Client: What are the two proteins?

Consultant: The target is a glutathione peroxidase from Psoroptidia mites: MSGDSDWKSKETIYDFSAKDIDGNDVSMEKYKGHPLLVVNVATHCGLTKANYKQLNELYDQFEEKGLKIAAFPCNQFGGQEPGCDVEIKEFIKKNGVRFDMFAKIDVNGDSAHPMYKWLKAKQHGFLGFDGIKWNFTKFLVNKEGRAIKRYAPTVEPKNIEPDIVNIL

The starting design is an 85-residue helical minibinder: GESEENEKFMMKYLGIQEQAKKDVAKLESEEEIMAKAKEMVAELRELKRNSGSPLFKQLLSEEFDDDKEMYKKIKKGIRREMAKR

In silico complex, binder last:
């Protein structure tokens, strides 16, 4: 299908767009010139509390130095992001989330957002297992829009800091 | 429930990968690479067989078609990881 193959020719993340949590179409070009951390998220996961806390802390520390964080709600892992956009917005508010939240997407399978198909192709999983394994998988994208590193769900956001510093 | 079962097996899967990262850092010979790859195939096969998680089974099926493909992919991946050392 043409949608499944168009992403293969893209050189940077800036060639993609996605709906934000408010339903607006957003070009990833908004992140041009900024280091970007891309994370698939969920509100009802055992990893949620620590990841959101540390993502907030990372953003607080590096926002003024150019860091951007784009979070993509995803319900593919045990149904742990079941809520509609309104419920996710309430979670965002209660948890003081200040980084960019997008609309819920799929990250695996035929229905995966083209940007995630692209991310998985540019940064393979451990030993070549490219599927997104669980909530809170992270991709680090440099200021030129190239995906340079992938982090398993178990890698806490605070441990990504050295890699972020290296590409500020 | 099903959500708890899915998370249980995915955490086991991630644990196998975490241990493999530690083991691969120590491998030195082709014989050790082959042994580690065989061990991982056995672990993943057993986890898939015992899993009540359709999500986990689907994820593994999307990565490879059978044990032979899994073994080959894992060996190639180990060599790639060792090249980074």
């Amino acid at each position: 299908m043409s949608g499944d193959s168009d992403w293969k020719s893209k050189e940077t993340i800036y060639d993609f767009s996605a709906k934000d949590i408010d339903g607006n179409d957003v070009s990833m070009e908004k992140y041009k010139g900024h280091p970007l951390l891309v994370v698939n998220v969920a509100t009802h996961c055992g990893l949620t509390k620590a990841n959101y806390k540390q993502l907030n802390e990372l953003y607080d520390q590096f926002e003024e130095k150019g860091l951007k964080i784009a979070a993509f709600p995803c319900n593919q892992f045990g149904g742990q992001e079941p809520g509609c956009d309104v419920e996710i917005k309430e979670f965002i508010k209660k948890n003081g989330v200040r980084f960019d939240m997008f609309a819920k997407i799929d990250v695996n399978g035929d229905s995966a957002h083209p940007m995630y198909k692209w991310l998985k192709a540019k940064q393979h999983g451990f030993l070549g297992f490219d599927g997104i394994k669980w909530n809170f998988t992270k991709f680090l994208v440099n200021k030129e829009g190239r995906a340079i590193k992938r982090y398993a769900p178990t890698v806490e956001p605070k441990n990504i800091e050295p890699d972020i510093v290296n590409i500020l | 429930g099903e959500s708890e079962e899915n998370e249980k097996f995915m955490m086991k899967y991630l644990g196998i990968q975490e241990q493999a990262k530690k083991d691969v850092a120590k491998l030195e010979s082709e014989e050790e690479i082959m042994a580690k790859a065989k061990e991982m195939v056995a672990e993943l096969r057993e986890l898939k067989r015992n899993s009540g998680s359709p999500l986990f089974k689907q994820l593994l099926s999307e990565e490879f078609d059978d044990d032979k493909e899994m073994y080959k992919k894992i060996k190639k991946g180990i060599r790639r990881e060792m090249a980074k050392r």

Client: Where does the binder sit?

Consultant: On a surface made mostly of loops. One target loop presents Phe126, Leu127 and Phe129, followed by Lys133 and Trp134. Another carries Phe77, Gly78 and Gln80, and Pro153 also meets the binder. All the structures and binding changes here are computed, not observed. Each round mutates the binder and compares the result with the working design, the best so far.

Client: What's Lys21Leu likely to do to binding?

Consultant: Likely enhance it, so it enters the working design. Lys21, in helix 1, lies against the target's Phe126, and leucine keeps that contact, plausibly suiting the ring better as an uncharged, nonpolar partner. The binder's Val24 and Met40 also gather around Phe126, and Met40 reaches Phe129, though some contacts with Leu127 go.

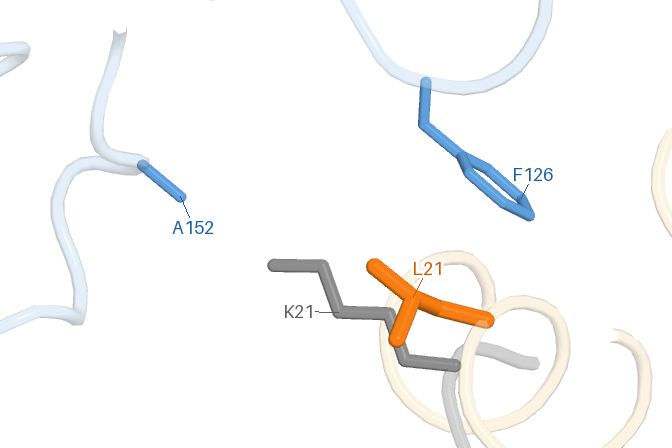
Lys21Leu beside the target's Phe126 and Ala152, with the old side chain gray, the new one orange and target residues blue. Dashes in these pictures mark polar contacts in a single prediction; the text follows the consensus of the predictions, so the two can differ.

Client: I'm curious whether Glu18Phe leaves the target bound more firmly than the working design does.

Consultant: No, less firmly in the prediction, so Glu18 stays. Neither side chain makes a lasting target contact from this spot in helix 1. Elsewhere, Met11 leaves the target's Trp134 and Leu59 leaves its Lys133. The ring may disturb its neighbors without finding a partner of its own.

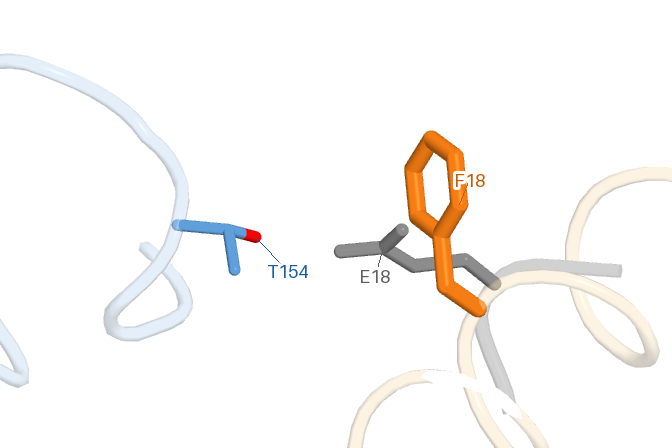
Glu18Phe near the target's Thr154.

Client: Would the Phe64Tyr variant bind less well than the working design?

Consultant: No, it should bind about as well, and it isn't adopted in this round. This loop residue rests on the target's Phe129 with either ring. The hydroxyl appears to be tolerated, although Met40 slips off Phe129 and Leu59 off the target's Lys133.

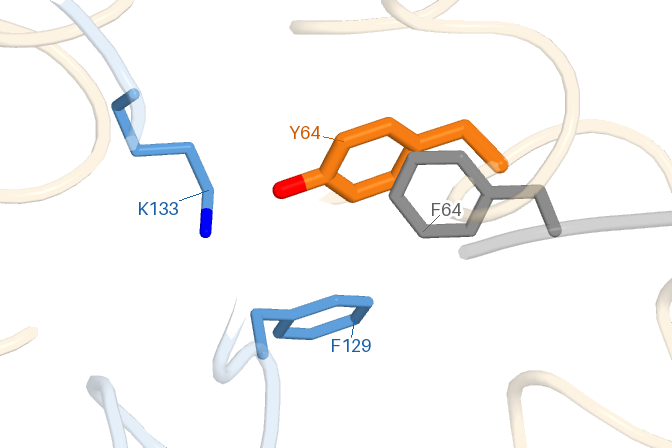
Phe64Tyr with the target's Phe129 and Lys133.

Client: Would Ile33Val be preferred for engaging the target?

Consultant: No, neither is predicted to bind better, so Ile33 remains. Both side chains only graze the target's Leu127 from helix 2. Valine is a carbon smaller but still branched and nonpolar, which seems sufficient.

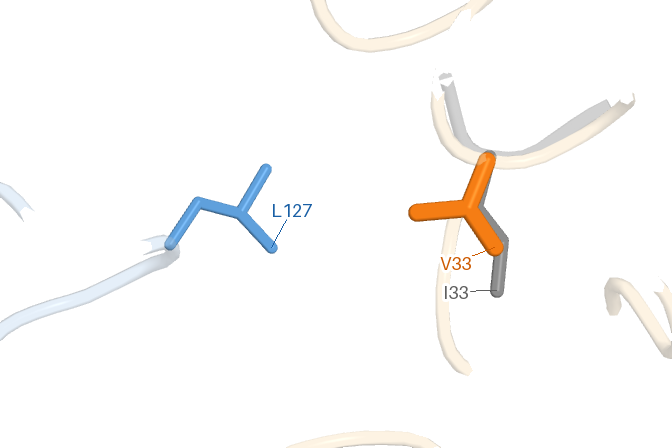
Ile33Val next to the target's Leu127.

Client: Is the interaction likely to be reinforced by Ile74Met?

Consultant: No, likely left as is, and Ile74 stays. From helix 4, methionine covers the target's Phe129 as isoleucine does, suggesting that either hydrophobic shape will serve. The binder's Gln17 picks up Phe126 while its Leu59 loses Lys133.

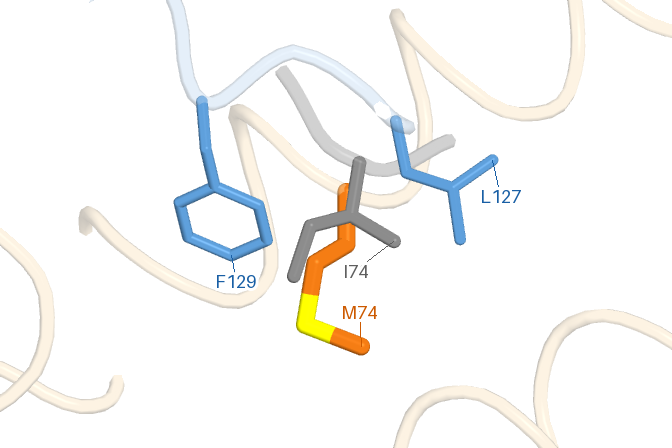
Ile74Met with the target's Leu127 and Phe129.

Client: What's Glu63Lys + Lys73Leu likely to do?

Consultant: Likely diminish binding, so both are dropped. Glu63, in a binder loop, lies against the target's Phe129, hydrogen-bonds to the Gly131 backbone and forms a salt bridge with Lys133. Lysine keeps none of that and brings a charge that could repel Lys133. Position 73, in helix 4, only brushes the target before and after. I suspect the charge reversal, but the pair doesn't separate the two effects.

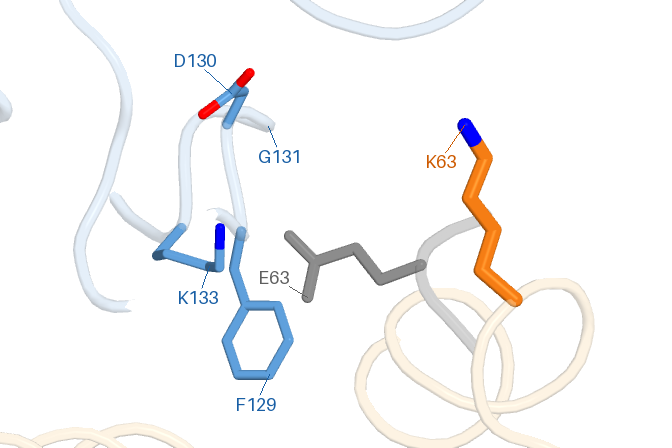
Glu63Lys with the target's Phe129, Asp130, Gly131 and Lys133.

Client: I'd appreciate your view on whether Leu14Gln holds the target more firmly.

Consultant: No, far less firmly by the prediction, and Leu14 stays. This helix 1 leucine nestles against the target's Pro153 and Lys133, whose long stem is nonpolar. With glutamine, no reliable binding arrangement emerges. A polar amide is probably a poor fit for that greasy patch.

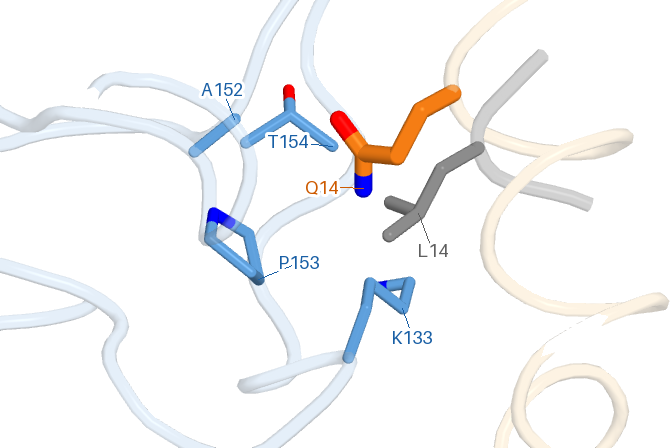
Leu14Gln among the target's Lys133, Ala152, Pro153 and Thr154.

Client: Would Ile78Trp bind less well than the working design?

Consultant: Yes, it is expected to, so it is set aside. Despite its size, tryptophan only skims the target's Leu127 from helix 4, as isoleucine does. Meanwhile Val24 leaves the target's Phe126, Met40 leaves Phe129, and Glu63 loses its hydrogen bond to Gly131. The bulk may push that target loop out of place.

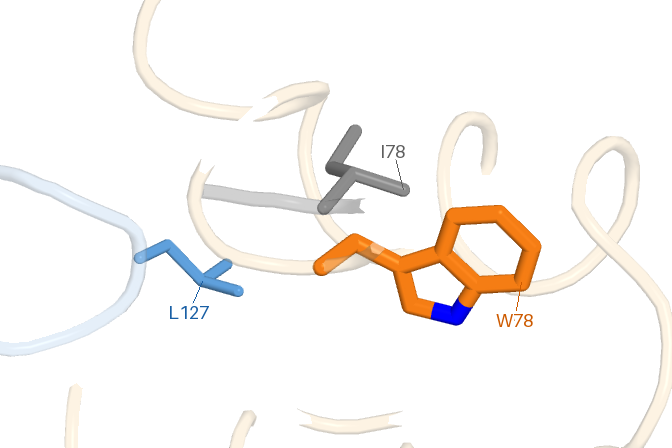
Ile78Trp beside the target's Leu127.

Client: Would Glu7Val be preferred over the working design?

Consultant: No, the working design is predicted to bind far better and is kept. Glu7, early in helix 1, hydrogen-bonds to the target's Gln80 and Gly46 backbone and leans on Trp134. With valine, the binder has no dependable placement. A short, nonpolar side chain may be ill-suited to these polar surroundings.

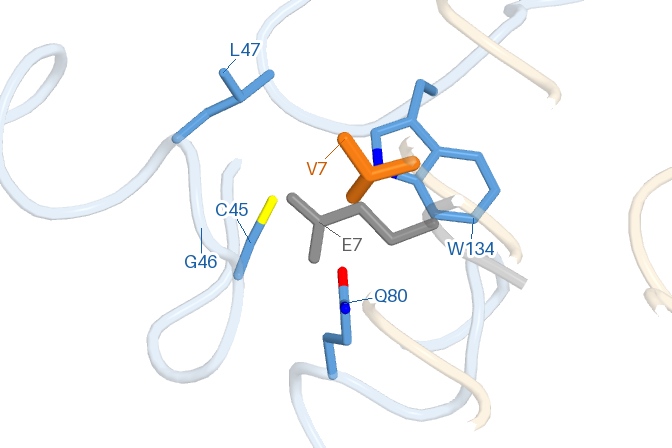
Glu7Val with the target's Gly46, Leu47, Gln80 and Trp134.

Client: Is Glu62Asp likely to reinforce the interaction?

Consultant: No, it likely changes little, and Glu62 is retained. From helix 3, glutamate just reaches the target's Asn108 and Gly109. The shorter aspartate makes no consistent contact, so that light touch apparently contributes little.

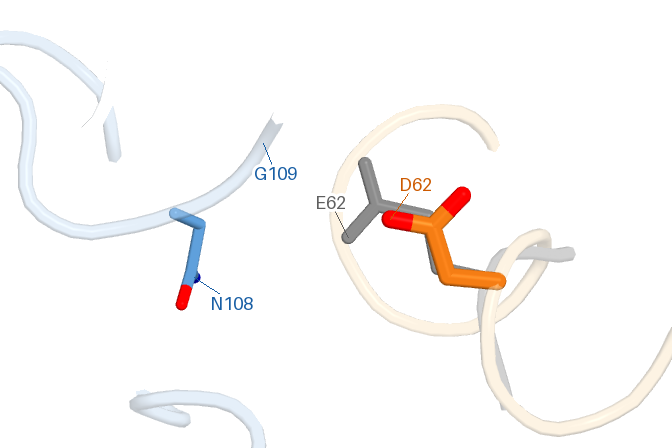
Glu62Asp near the target's Asn108 and Gly109.

Client: What's the likely effect of Glu7Ala + Glu18Asp?

Consultant: Likely much weaker binding, so neither is kept. The complex has no trustworthy predicted arrangement. Alanine cannot make Glu7's hydrogen bonds to the target's Gly46 and Gln80, while Glu18 has no stable contact to lose. The resemblance to Glu7Val points toward position 7, but aspartate favors helices less than glutamate and could contribute too.

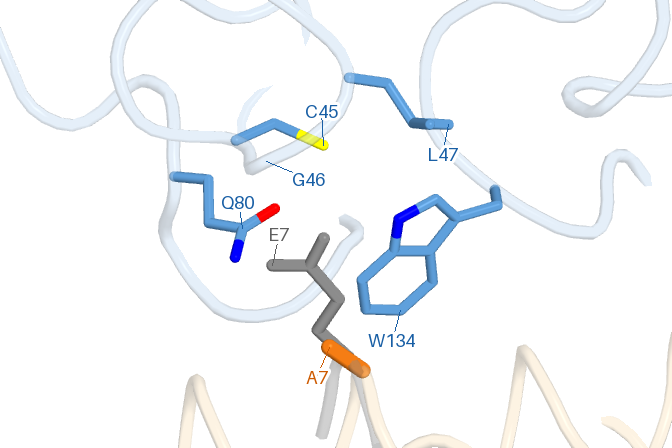
Glu7Ala with the target's Gly46, Leu47, Gln80 and Trp134.

Client: I'm curious whether Leu55Phe + Phe64Tyr leaves the target more firmly bound.

Consultant: Yes, more firmly in the prediction, and both join the working design. In helix 3, Leu55 touches just the target's Phe77, whereas phenylalanine spans Phe77, Gly78 and Trp134. Tyr64 stays on the target's Phe129. Since Phe64Tyr alone makes little difference, the gain probably comes from Phe55, whose broad face suits aromatic neighbors and the exposed backbone of a glycine.

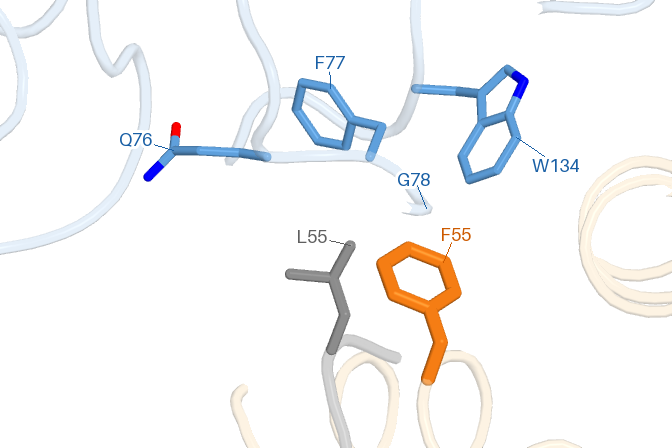
Leu55Phe with the target's Gln76, Phe77, Gly78 and Trp134.

Client: Would Glu63Asn bind less well than this working design?

Consultant: Yes, far less well, as modelled, so Glu63 stays. Asparagine loses both the contact with the target's Phe129 and the salt bridge to Lys133. It is shorter and neutral, which suggests that being polar isn't enough: reach, negative charge or both seem to matter.

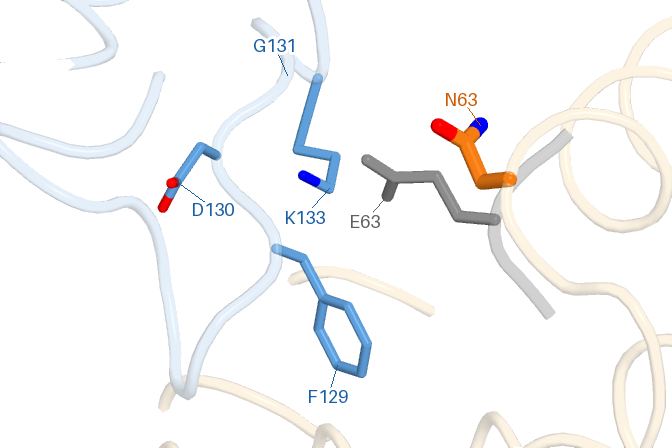
Glu63Asn with the target's Phe129, Asp130, Gly131 and Lys133.

Client: Would Phe55Tyr be preferred for engaging the target?

Consultant: No, the working design is predicted to bind better and keeps Phe55. Tyrosine still meets the target's Phe77 and Trp134 but loses Gly78. Its hydroxyl may keep the ring from settling as closely, in contrast to position 64, where the same addition is tolerated.

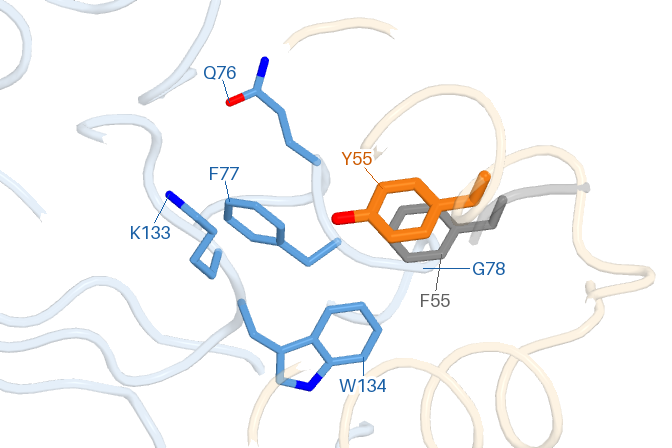
Phe55Tyr with the target's Phe77, Gly78, Lys133 and Trp134.

Client: Is the interaction likely to be reinforced by Glu63Arg?

Consultant: No, likely undermined severely, so it is discarded. Arginine still lies against the target's Phe129, but the salt bridge with Lys133 is gone, as are binder contacts from Val24, Phe55 and Met70. Length alone doesn't rescue this position, so negative charge looks like the common thread.

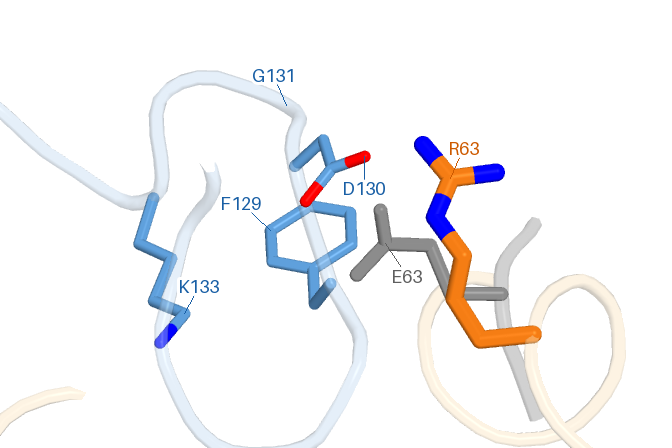
Glu63Arg with the target's Phe129, Asp130, Gly131 and Lys133.

Client: What's Ile33Gln likely to do to binding?

Consultant: Likely diminish it greatly, and Ile33 stays. In the current working design, isoleucine sits against the target's Leu127. Glutamine loses that contact, and the binder's Ala20 and Val24 come away from Phe126. Given valine's earlier result, nonpolar character seems more important than exact size, perhaps because it also supports the binder's own helix packing.

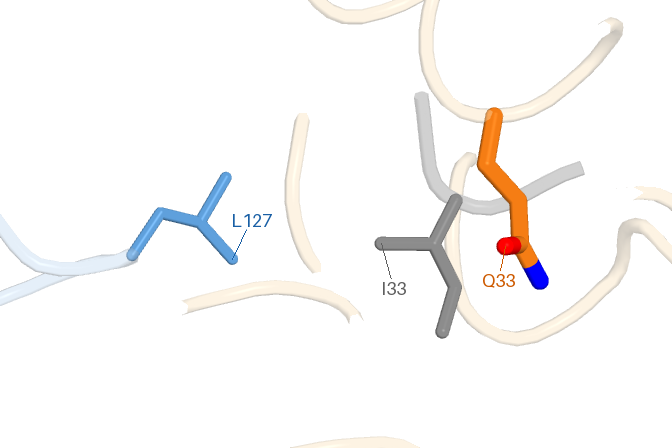
Ile33Gln next to the target's Leu127.

Client: I wonder whether Glu7Met holds the target more firmly than the working design does.

Consultant: No, less firmly by the prediction, so it isn't taken up. Methionine finds the target's Leu47 but gives up Trp134 and the hydrogen bonds to Gly46 and Gln80. Further along helix 1, Gln17 and Val24 lose the target's Phe126. A long nonpolar chain retains a binding arrangement, but its new contact apparently doesn't cover the losses.

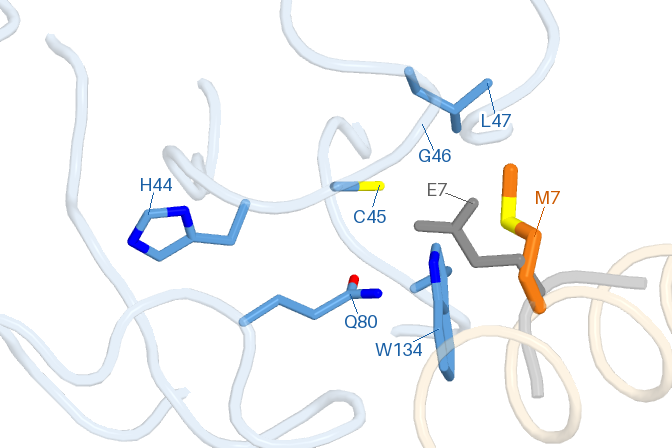
Glu7Met with the target's Gly46, Leu47, Gln80 and Trp134.

Client: Would Glu7Arg bind less well than the working design?

Consultant: No, it is predicted to bind better, and it is carried forward. Arginine keeps none of glutamate's contacts and makes no persistent ones of its own. Instead, the binder's Asn6 hydrogen-bonds to the target's Gly78 backbone, Phe9 meets Trp134 and Met10 meets Leu47, while Ser3 and Leu14 shed some contacts. Helix 1 seems to resettle, so glutamate's hydrogen bonds are evidently replaceable. The contacts don't explain why arginine brings this about.

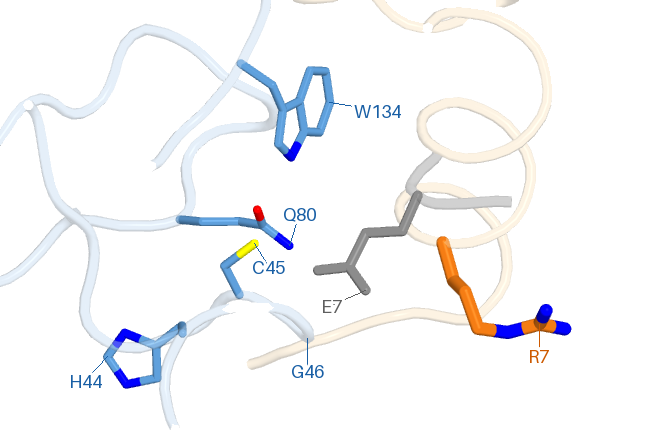
Glu7Arg with the target's His44, Gly46, Gln80 and Trp134.

Client: Which design comes out best overall?

Consultant: The one carrying Glu7Arg + Lys21Leu + Leu55Phe + Phe64Tyr. It is predicted to bind far better than the start, with a confidently modelled interface. Its sequence is: GESEENRKFMMKYLGIQEQALKDVAKLESEEEIMAKAKEMVAELRELKRNSGSPFFKQLLSEEYDDDKEMYKKIKKGIRREMAKR

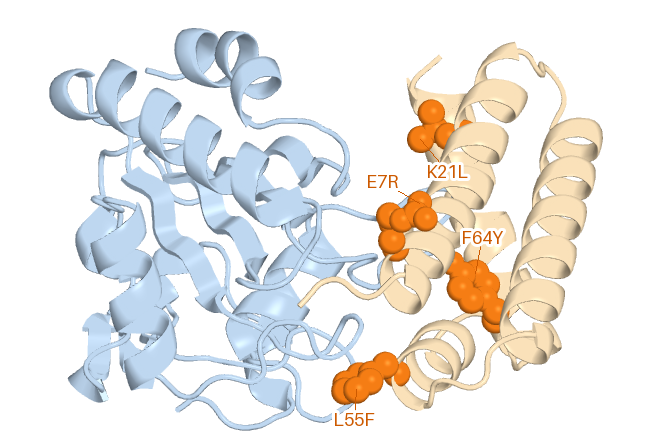
The whole final complex, with the target pale blue, the binder pale orange and the side chains that differ from the start as orange spheres.

Client: So what does this target want from a binder?

Consultant: The predictions favor nonpolar cover for its exposed loop. The binder's Leu21, Ala20, Val24 and Met40 surround the target's Phe126, a branched hydrophobic residue at 33 meets Leu127, and a ring at 64 with isoleucine or methionine at 74 covers Phe129. Nearby, they favor Leu14 against the target's Pro153 and Trp134, and phenylalanine over leucine or tyrosine at 55, by the Gly78 loop.

Among charged positions, they favor glutamate at 63, paired with the target's Lys133. Position 7 does best with a long, charged side chain, arginine ahead of glutamate, though arginine's benefit appears indirect.

They argue against glutamine at 14 or 33, neutral or positive replacements at 63, nonpolar residues at 7, especially short ones, and bulky rings at 18 or 78, where the extra size gains no new hold on the target.